# Reshaping a minibinder's interface with a Roadblock/LAMTOR2 domain-containing protein

Target, a Roadblock/LAMTOR2 domain-containing protein: MDVSKTEGMVNRLREMQTASPEIEASAVVSVDGLIIASALPAEVEEDRVSAMSAAMLSLGDRIAMELGRGGLEQVYIRGDHGYVILSSIGEEAVLTALAREGAKLGLVFLEMRRAAKDLERILG

Starting binder, 89 residues: SEEEKKKTKKLILEGYDYAAEKNLVIAAIRKKFGKKNPKIGKLINEARKLIREFHRAAKRGGSLEKLKEIFKKLKETQKKLEEEAKKAQ

Predicted starting complex, target first:
Amino acid sequence: MDVSKTEGMVNRLREMQTASPEIEASAVVSVDGLIIASALPAEVEEDRVSAMSAAMLSLGDRIAMELGRGGLEQVYIRGDHGYVILSSIGEEAVLTALAREGAKLGLVFLEMRRAAKDLERILG
Amino acid sequence: SEEEKKKTKKLILEGYDYAAEKNLVIAAIRKKFGKKNPKIGKLINEARKLIREFHRAAKRGGSLEKLKEIFKKLKETQKKLEEEAKKAQ
């Protein structure tokens, strides 16, 4: 991965978090389980997050295709203490975001769709 | 052909299911052995590359033959990886 592309993606992740402060952390993950760009806190185990995100994307693609819903665009996971949202980035990556409890999900989804499109161009 | 399209869809679904499971297995093996065992490290890199190639071919409408080839290589590589991890335990 080109260093300037990685820096561009990290900057875009930080812009997303600034535009939507309810997004506490984010990363761009390859479908093969490798982290491409990270704006995750130091205490988060990045390798585990990337592997889980990639696995979820693959299973989501399976479910959407099998049930006639087309290609996967998003997975939304609601926990007691917040949300994990995965948005596909083109064909080979996923944008993973952690949103705080009480987040206004409509705004979060909108900003993540915008970010995913921009990230796809950078990955390009 | 319509039959070839059905076989391709079936293979893609199987591949997505396999990739979901094996991404988790690969990460576990890497955490335990990856840096300490160069042979395991090389197999991890190869398996991850094949997962990426499979996803690309699946999304871009790769031929049945191309998908079969990638998936066969992935399964062979993953089998070797898991066998090496067992030996290293």
């Amino acid at each position: 991965m080109d260093v300037s592309k990685t820096e561009g993606m990290v900057n875009r992740l930080r812009e997303m978090q600034t535009a939507s402060p309810e997004i506490e952390a984010s990363a761009v993950v390859s479908v093969d389980g490798l982290i491409i760009a990270s704006a995750l806190p130091a205490e988060v185990e990045e390798d585990r997050v990337s592997a889980m995100s990639a696995a979820m994307l693959s299973l989501g693609d399976r479910i959407a295709m099998e049930l006639g819903r087309g290609g996967l665009e998003q997975v939304y996971i609601r926990g007691d203490h917040g949300y994990v949202i995965l948005s596909s980035i083109g064909e080979e990556a996923v944008l993973t975001a952690l949103a705080r409890e009480g987040a206004k999900l409509g705004l979060v989804f909108l900003e993540m769709r915008r970010a995913a499109k921009d990230l796809e161009r950078i990955l390009g | 052909s319509e039959e070839e399209k059905k076989k391709t869809k079936k293979l893609i679904l199987e591949g997505y299911d396999y990739a979901a499971e094996k991404n988790l297995v690969i990460a576990a093996i890497r955490k335990k052995f990856g840096k300490k065992n160069p042979k395991i490290g090389k197999l991890i890199n190869e398996a991850r590359k094949l997962i990426r190639e499979f996803h690309r071919a699946a999304k871009r409408g790769g031929s049945l033959e191309k998908l079969k080839e990638i998936f066969k290589k992935l399964k062979e590589t993953q089998k070797k990886l898991e066998e090496e991890a067992k030996k290293a335990q």

The binder's first helix lies along a helical stretch of the target, from D47 to E66. Its second helix reaches the target loop carrying V31, D32 and L34, along with acidic E91 and E92. All structures and binding outcomes here come from computation, not experiment.

Each candidate is built on the current lead and compared with it. Changed positions are always the binder's, and the partners they touch are the target's.

## The first helix and its neighbours

The first candidate changes Y to W at position 16 and L to F at position 24. Y16 rests against target D61 and R62, and L24 against A51, M52 and A55. Predicted binding is greatly reduced, with no reliable pose. Both side chains grow, so crowding is possible, but either could be responsible.

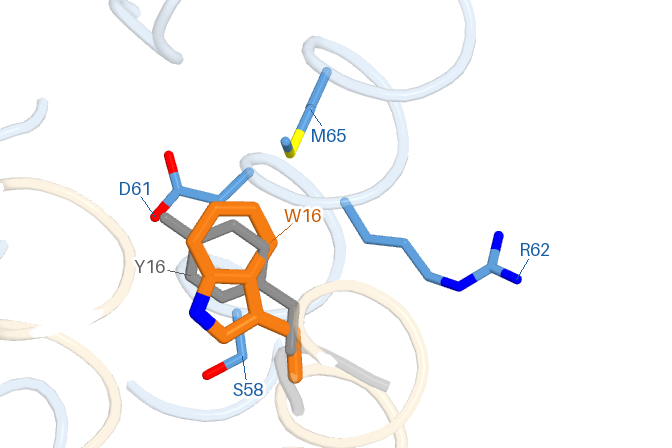
Y to W at position 16 near target D61 and R62, with the old side chain gray, the new one orange and target residues blue. Dashes in these pictures mark polar contacts in a single prediction; some don't hold up in repeat predictions, and the text doesn't count them.

Next come L to M at position 24, R to A at position 30 and I to M at position 51. L24 covers the target's A51 patch, R30 forms a salt bridge with D47, and I51 touches D32. The set is expected to reduce affinity, and its placement is uncertain. Flexible methionines may fit less snugly, and alanine cannot pair with a charge.

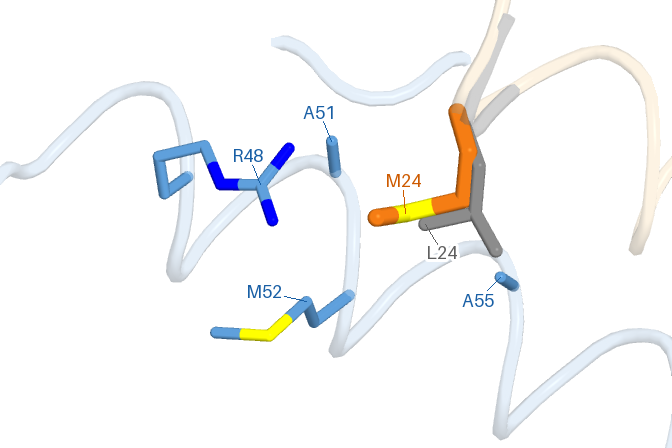
L to M at position 24 beside target A51, M52 and A55.

Another candidate has L to T at position 13, A to E at position 27 and K to H at position 31. L13 lies against target R62, M65 and E66, with a backbone hydrogen bond to R62. A27 grazes A51, and K31 pairs with E45 while sitting near the like-charged target R48. Predicted binding is sharply reduced. Without a dependable model of the complex, the three effects cannot be separated.

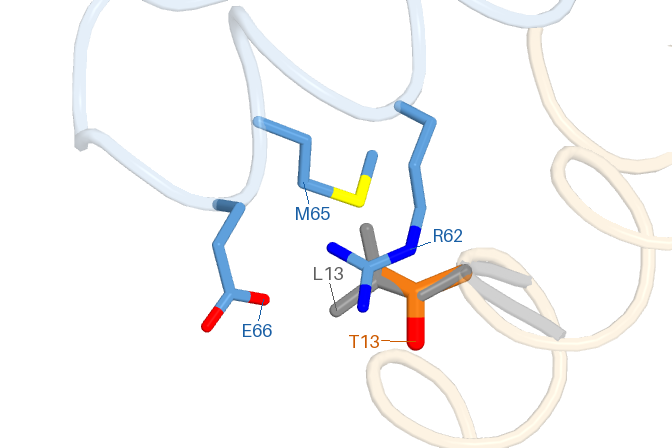
L to T at position 13 facing target R62, M65 and E66.

L to I at position 13, on that same patch, comes with K to R at position 59, where lysine bridges to target D61 and touches E91. These changes are expected to reduce affinity substantially, and no clear pose emerges. Hydrophobicity and charge are both preserved, which suggests that shape matters at one or both sites.

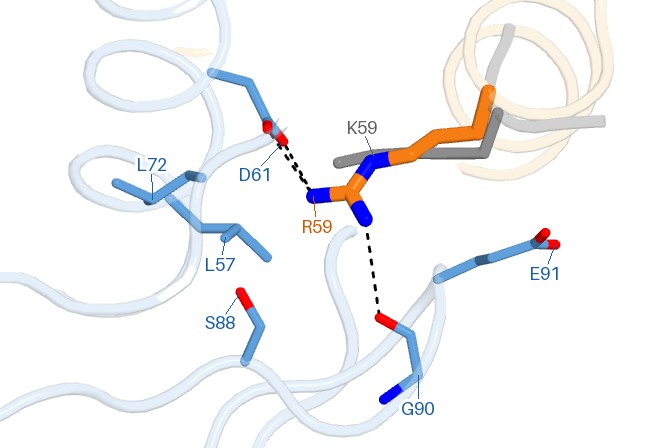
K to R at position 59 near target D61 and E91.

The following candidate combines L to F at position 13, K to M at position 31 and K to R at position 59. The original residues meet the target's M65 patch, E45 and D61, respectively. Predicted binding is again much reduced, with no settled placement. Methionine gives up the E45 charge pair, though the other changes could matter as much.

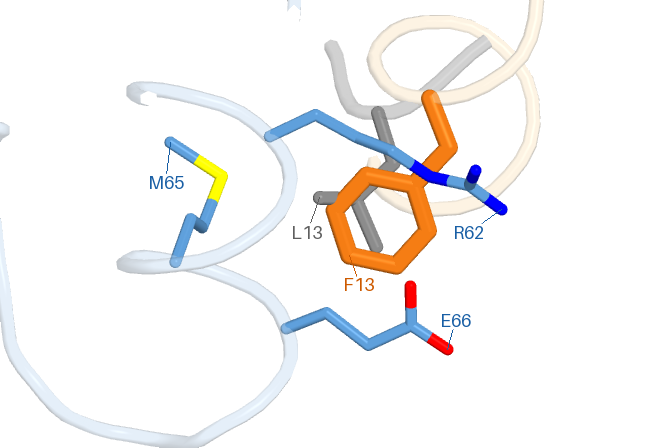
L to F at position 13 beside target R62, M65 and E66.

Now take L to Y at position 13, over target M65, with A to G at position 19, which only brushes S58. The pair is expected to reduce affinity, and the pose is unresolved. A ring may suit leucine's spot poorly, and glycine tends to loosen a helix.

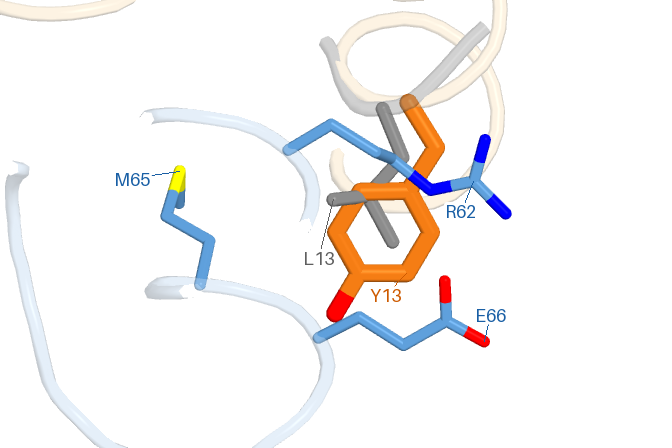
L to Y at position 13 near target R62, M65 and E66.

## Around the target's alanine patch

This candidate changes N to V at position 23, L to F at position 24 and R to K at position 30. N23 hydrogen-bonds to the backbone of target V31, L24 covers A51, M52 and A55, and R30 pairs with D47. Predicted binding is improved, making this the current lead.

V23 now nestles against target D32, A54 and A55, F24 keeps leucine's partners, and K30 has no lasting contact. Binder I51 gains target V31, while the L13 backbone bond, A20's contact with L59 and binder R48's contact with L34 drop out. Better nonpolar coverage of the small alanines plausibly outweighs the lost polar bonds, although no change is isolated. F24 also appeared in the first candidate, so W16 now looks the likelier problem there.

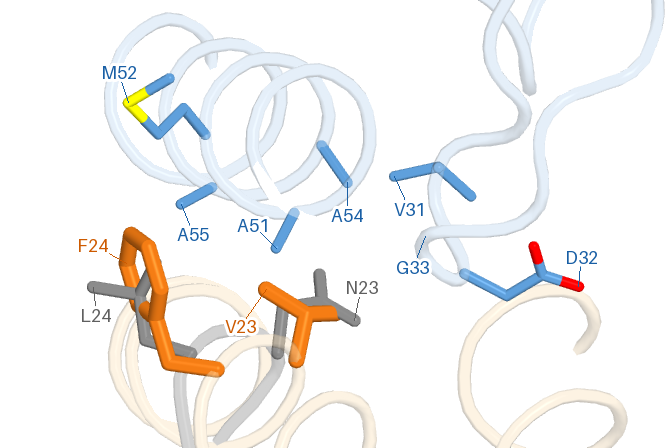
N to V at position 23 and L to F at position 24 near target D32, A51, M52, A54 and A55.

On this lead come D to Y at position 17, K to R at position 31 and R to K at position 56. At this stage the old residues form salt bridges with target R62, E45 and E92, respectively. Predicted binding is heavily reduced, and the binder cannot be placed reliably. Altering three charge pairs together leaves the cause open.

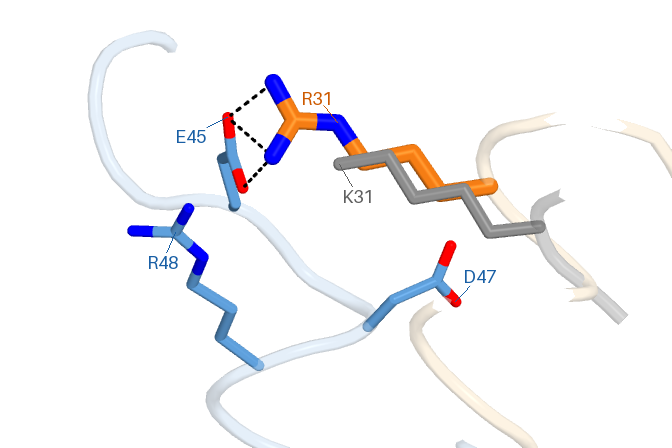
K to R at position 31 near target E45, D47 and R48.

A to G at position 20 is paired with F to P at position 24. Both old residues touch target A55, and F24 also covers A51 and M52. This is expected to reduce affinity greatly, with no trustworthy pose. Glycine and proline both disfavor helices, so the binding surface itself may be distorted.

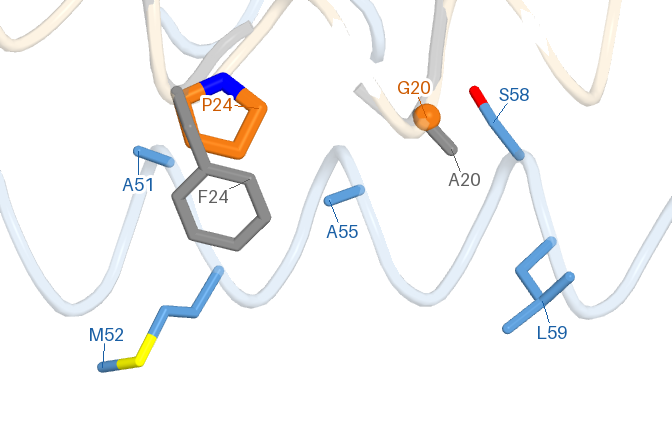
A to G at position 20 and F to P at position 24 facing target A51, M52 and A55.

## The second helix and the target's loops

Here the changes are A to M at position 19, which skims target S58, and R to Y at position 52, which bridges to D32. Predicted binding is strongly reduced and the arrangement is uncertain. Tyrosine cannot replace the positive charge, and methionine may be too large for its space.

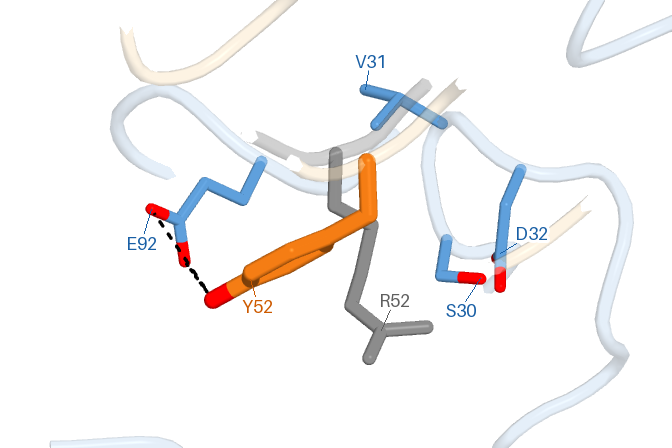
R to Y at position 52 beside target D32.

The next candidate carries V to A at position 23, F to L at position 24 and H to R at position 55. V23 and F24 cover the target's alanine patch, while H55 touches V31 and hydrogen-bonds to S58. A large reduction in affinity is predicted, without a convincing pose. Thinner packing and the loss of histidine's fit are both plausible causes.

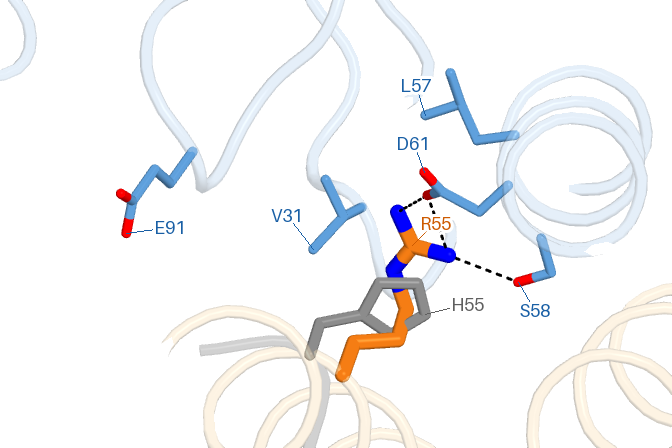
H to R at position 55 near target V31 and S58.

A to G at position 19 returns, now with H to F at position 55. Both old residues sit by target S58, which H55 hydrogen-bonds to. Predicted binding is reduced, and no firm placement results. Phenylalanine keeps a ring but cannot make that bond, and glycine may add its own cost.

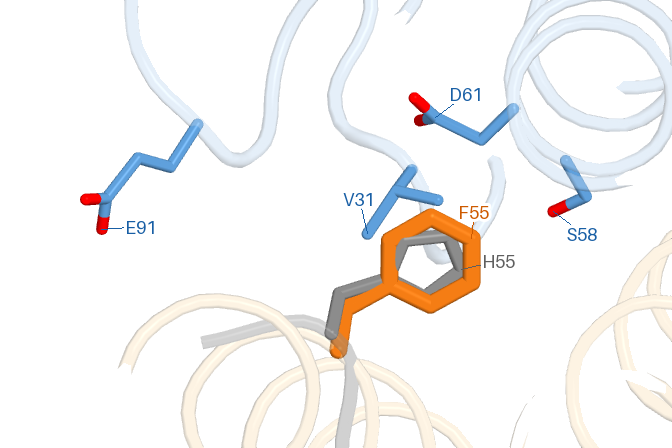
H to F at position 55 near target V31 and S58.

Then come Y to F at position 16, K to Y at position 31 and R to E at position 52. Y16 lies on target D61 and R62, K31 pairs with E45, and R52 pairs with D32. The combination is expected to reduce affinity markedly, leaving the pose undefined. Repulsion between E52 and target D32 is a reasonable suspect, though unproven.

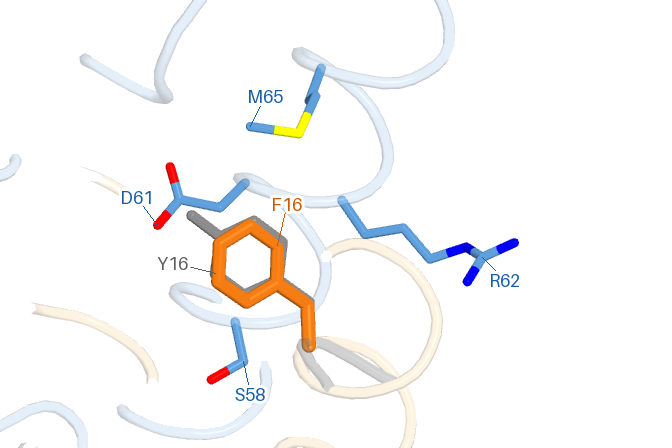
Y to F at position 16 beside target D61 and R62.

## Along the target's helical face

This candidate changes K to E at position 6, which has no stable target contact, and A to E at position 27, which just reaches A51. The pair is expected to enhance affinity and becomes the current lead.

E6 still makes no steady contact, E27 lies against target D47 and A51, and the L13 backbone bond to R62 returns. The longer side chain may add useful packing, but contacts alone don't explain why an acid is welcome beside D47. E27 also appeared in an earlier candidate with reduced predicted binding, so its context seems to matter.

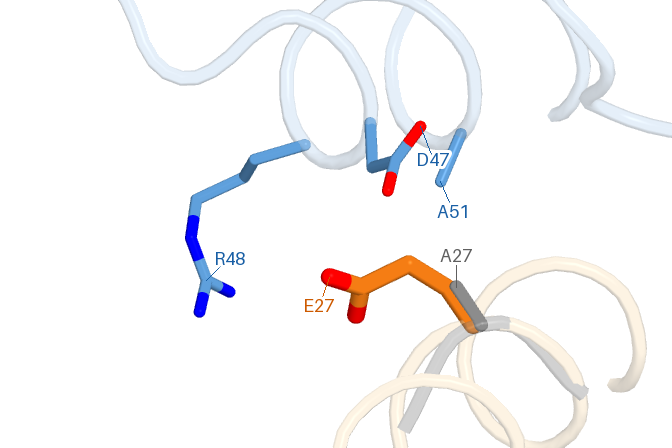
A to E at position 27 near target D47, R48 and A51.

L to N at position 13 is tried with F to W at position 24. L13 covers target R62, M65 and E66, and F24 covers A51, M52 and A55. Predicted binding is severely reduced, with no credible pose. Asparagine sacrifices nonpolar surface, while tryptophan may overfill its site.

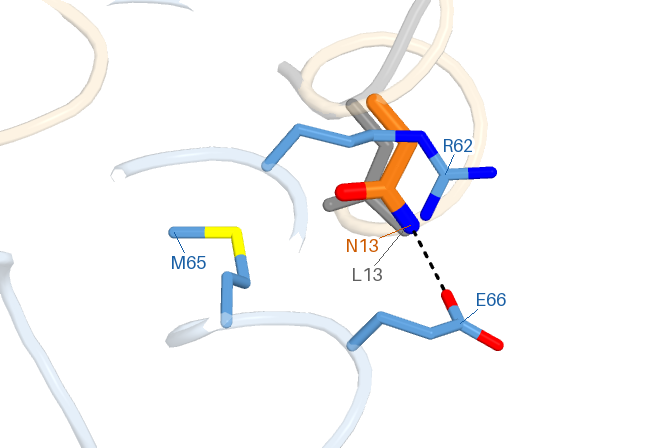
L to N at position 13 facing target R62, M65 and E66.

Another pair is D to S at position 17, where aspartate bridges to target R62, and A to S at position 19, in light contact with S58. Predicted binding is improved, and both serines are carried forward. S17 hydrogen-bonds to R62 and S19 to S58. Small hydroxyl-bearing side chains probably suit these spots by adding polar links with little bulk, though their separate contributions are unknown.

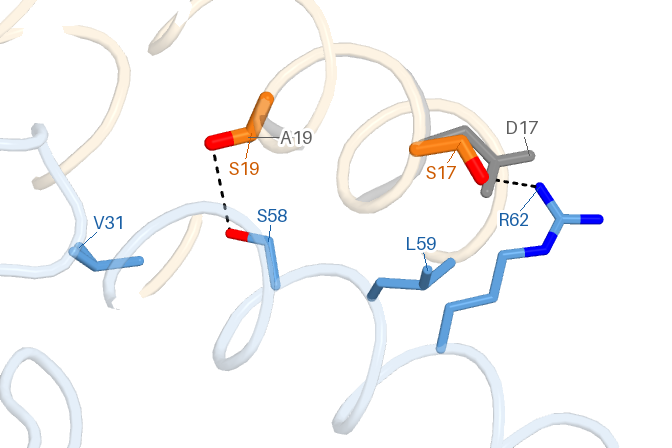
D to S at position 17 and A to S at position 19 near target R62 and S58.

## What this target wants from a binder

That last candidate is the best overall. It carries E6, S17, S19, V23, F24, E27 and K30, with a confidently modelled interface and predicted binding greatly improved over the start.

Final binder: SEEEKEKTKKLILEGYSYSAEKVFVIEAIKKKFGKKNPKIGKLINEARKLIREFHRAAKRGGSLEKLKEIFKKLKETQKKLEEEAKKAQ

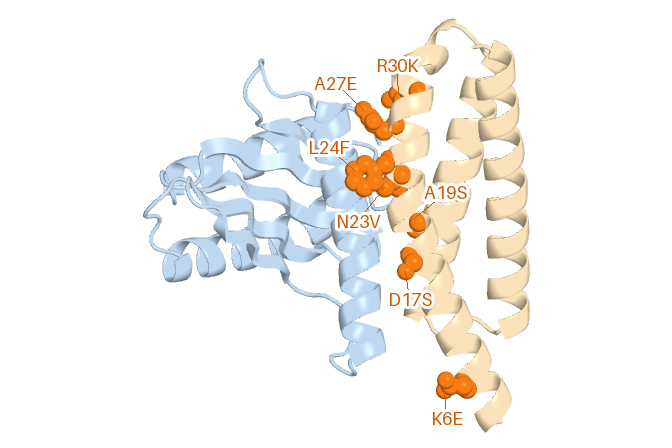
The final complex, with the target pale blue, the binder pale orange and side chains that differ from the start as orange spheres.

On the first helix, the predictions favor nonpolar packing from binder I12 and L13 at target M65, and from A20, V23 and F24 across the alanine patch. Binder Y16 covers target D61 and R62, serines at 17 and 19 supply hydrogen bonds, and E27 extends the contact to D47.

On the second helix, they favor binder H55 at target S58, with I51 and R48 against the D32 loop. Positive side chains meet the target's acids: binder R52 with D32, R56 with E92, K59 with D61, R60 with E91 and, from the first helix, K31 with E45.

The predictions argue against glycine or proline in the binding helix, tryptophan at 16 or 24, and removing the charge at 52. Every candidate that replaces binder L13, K31 or H55 also has reduced predicted binding. Because changes always come in groups, these preferences are inferences from combinations.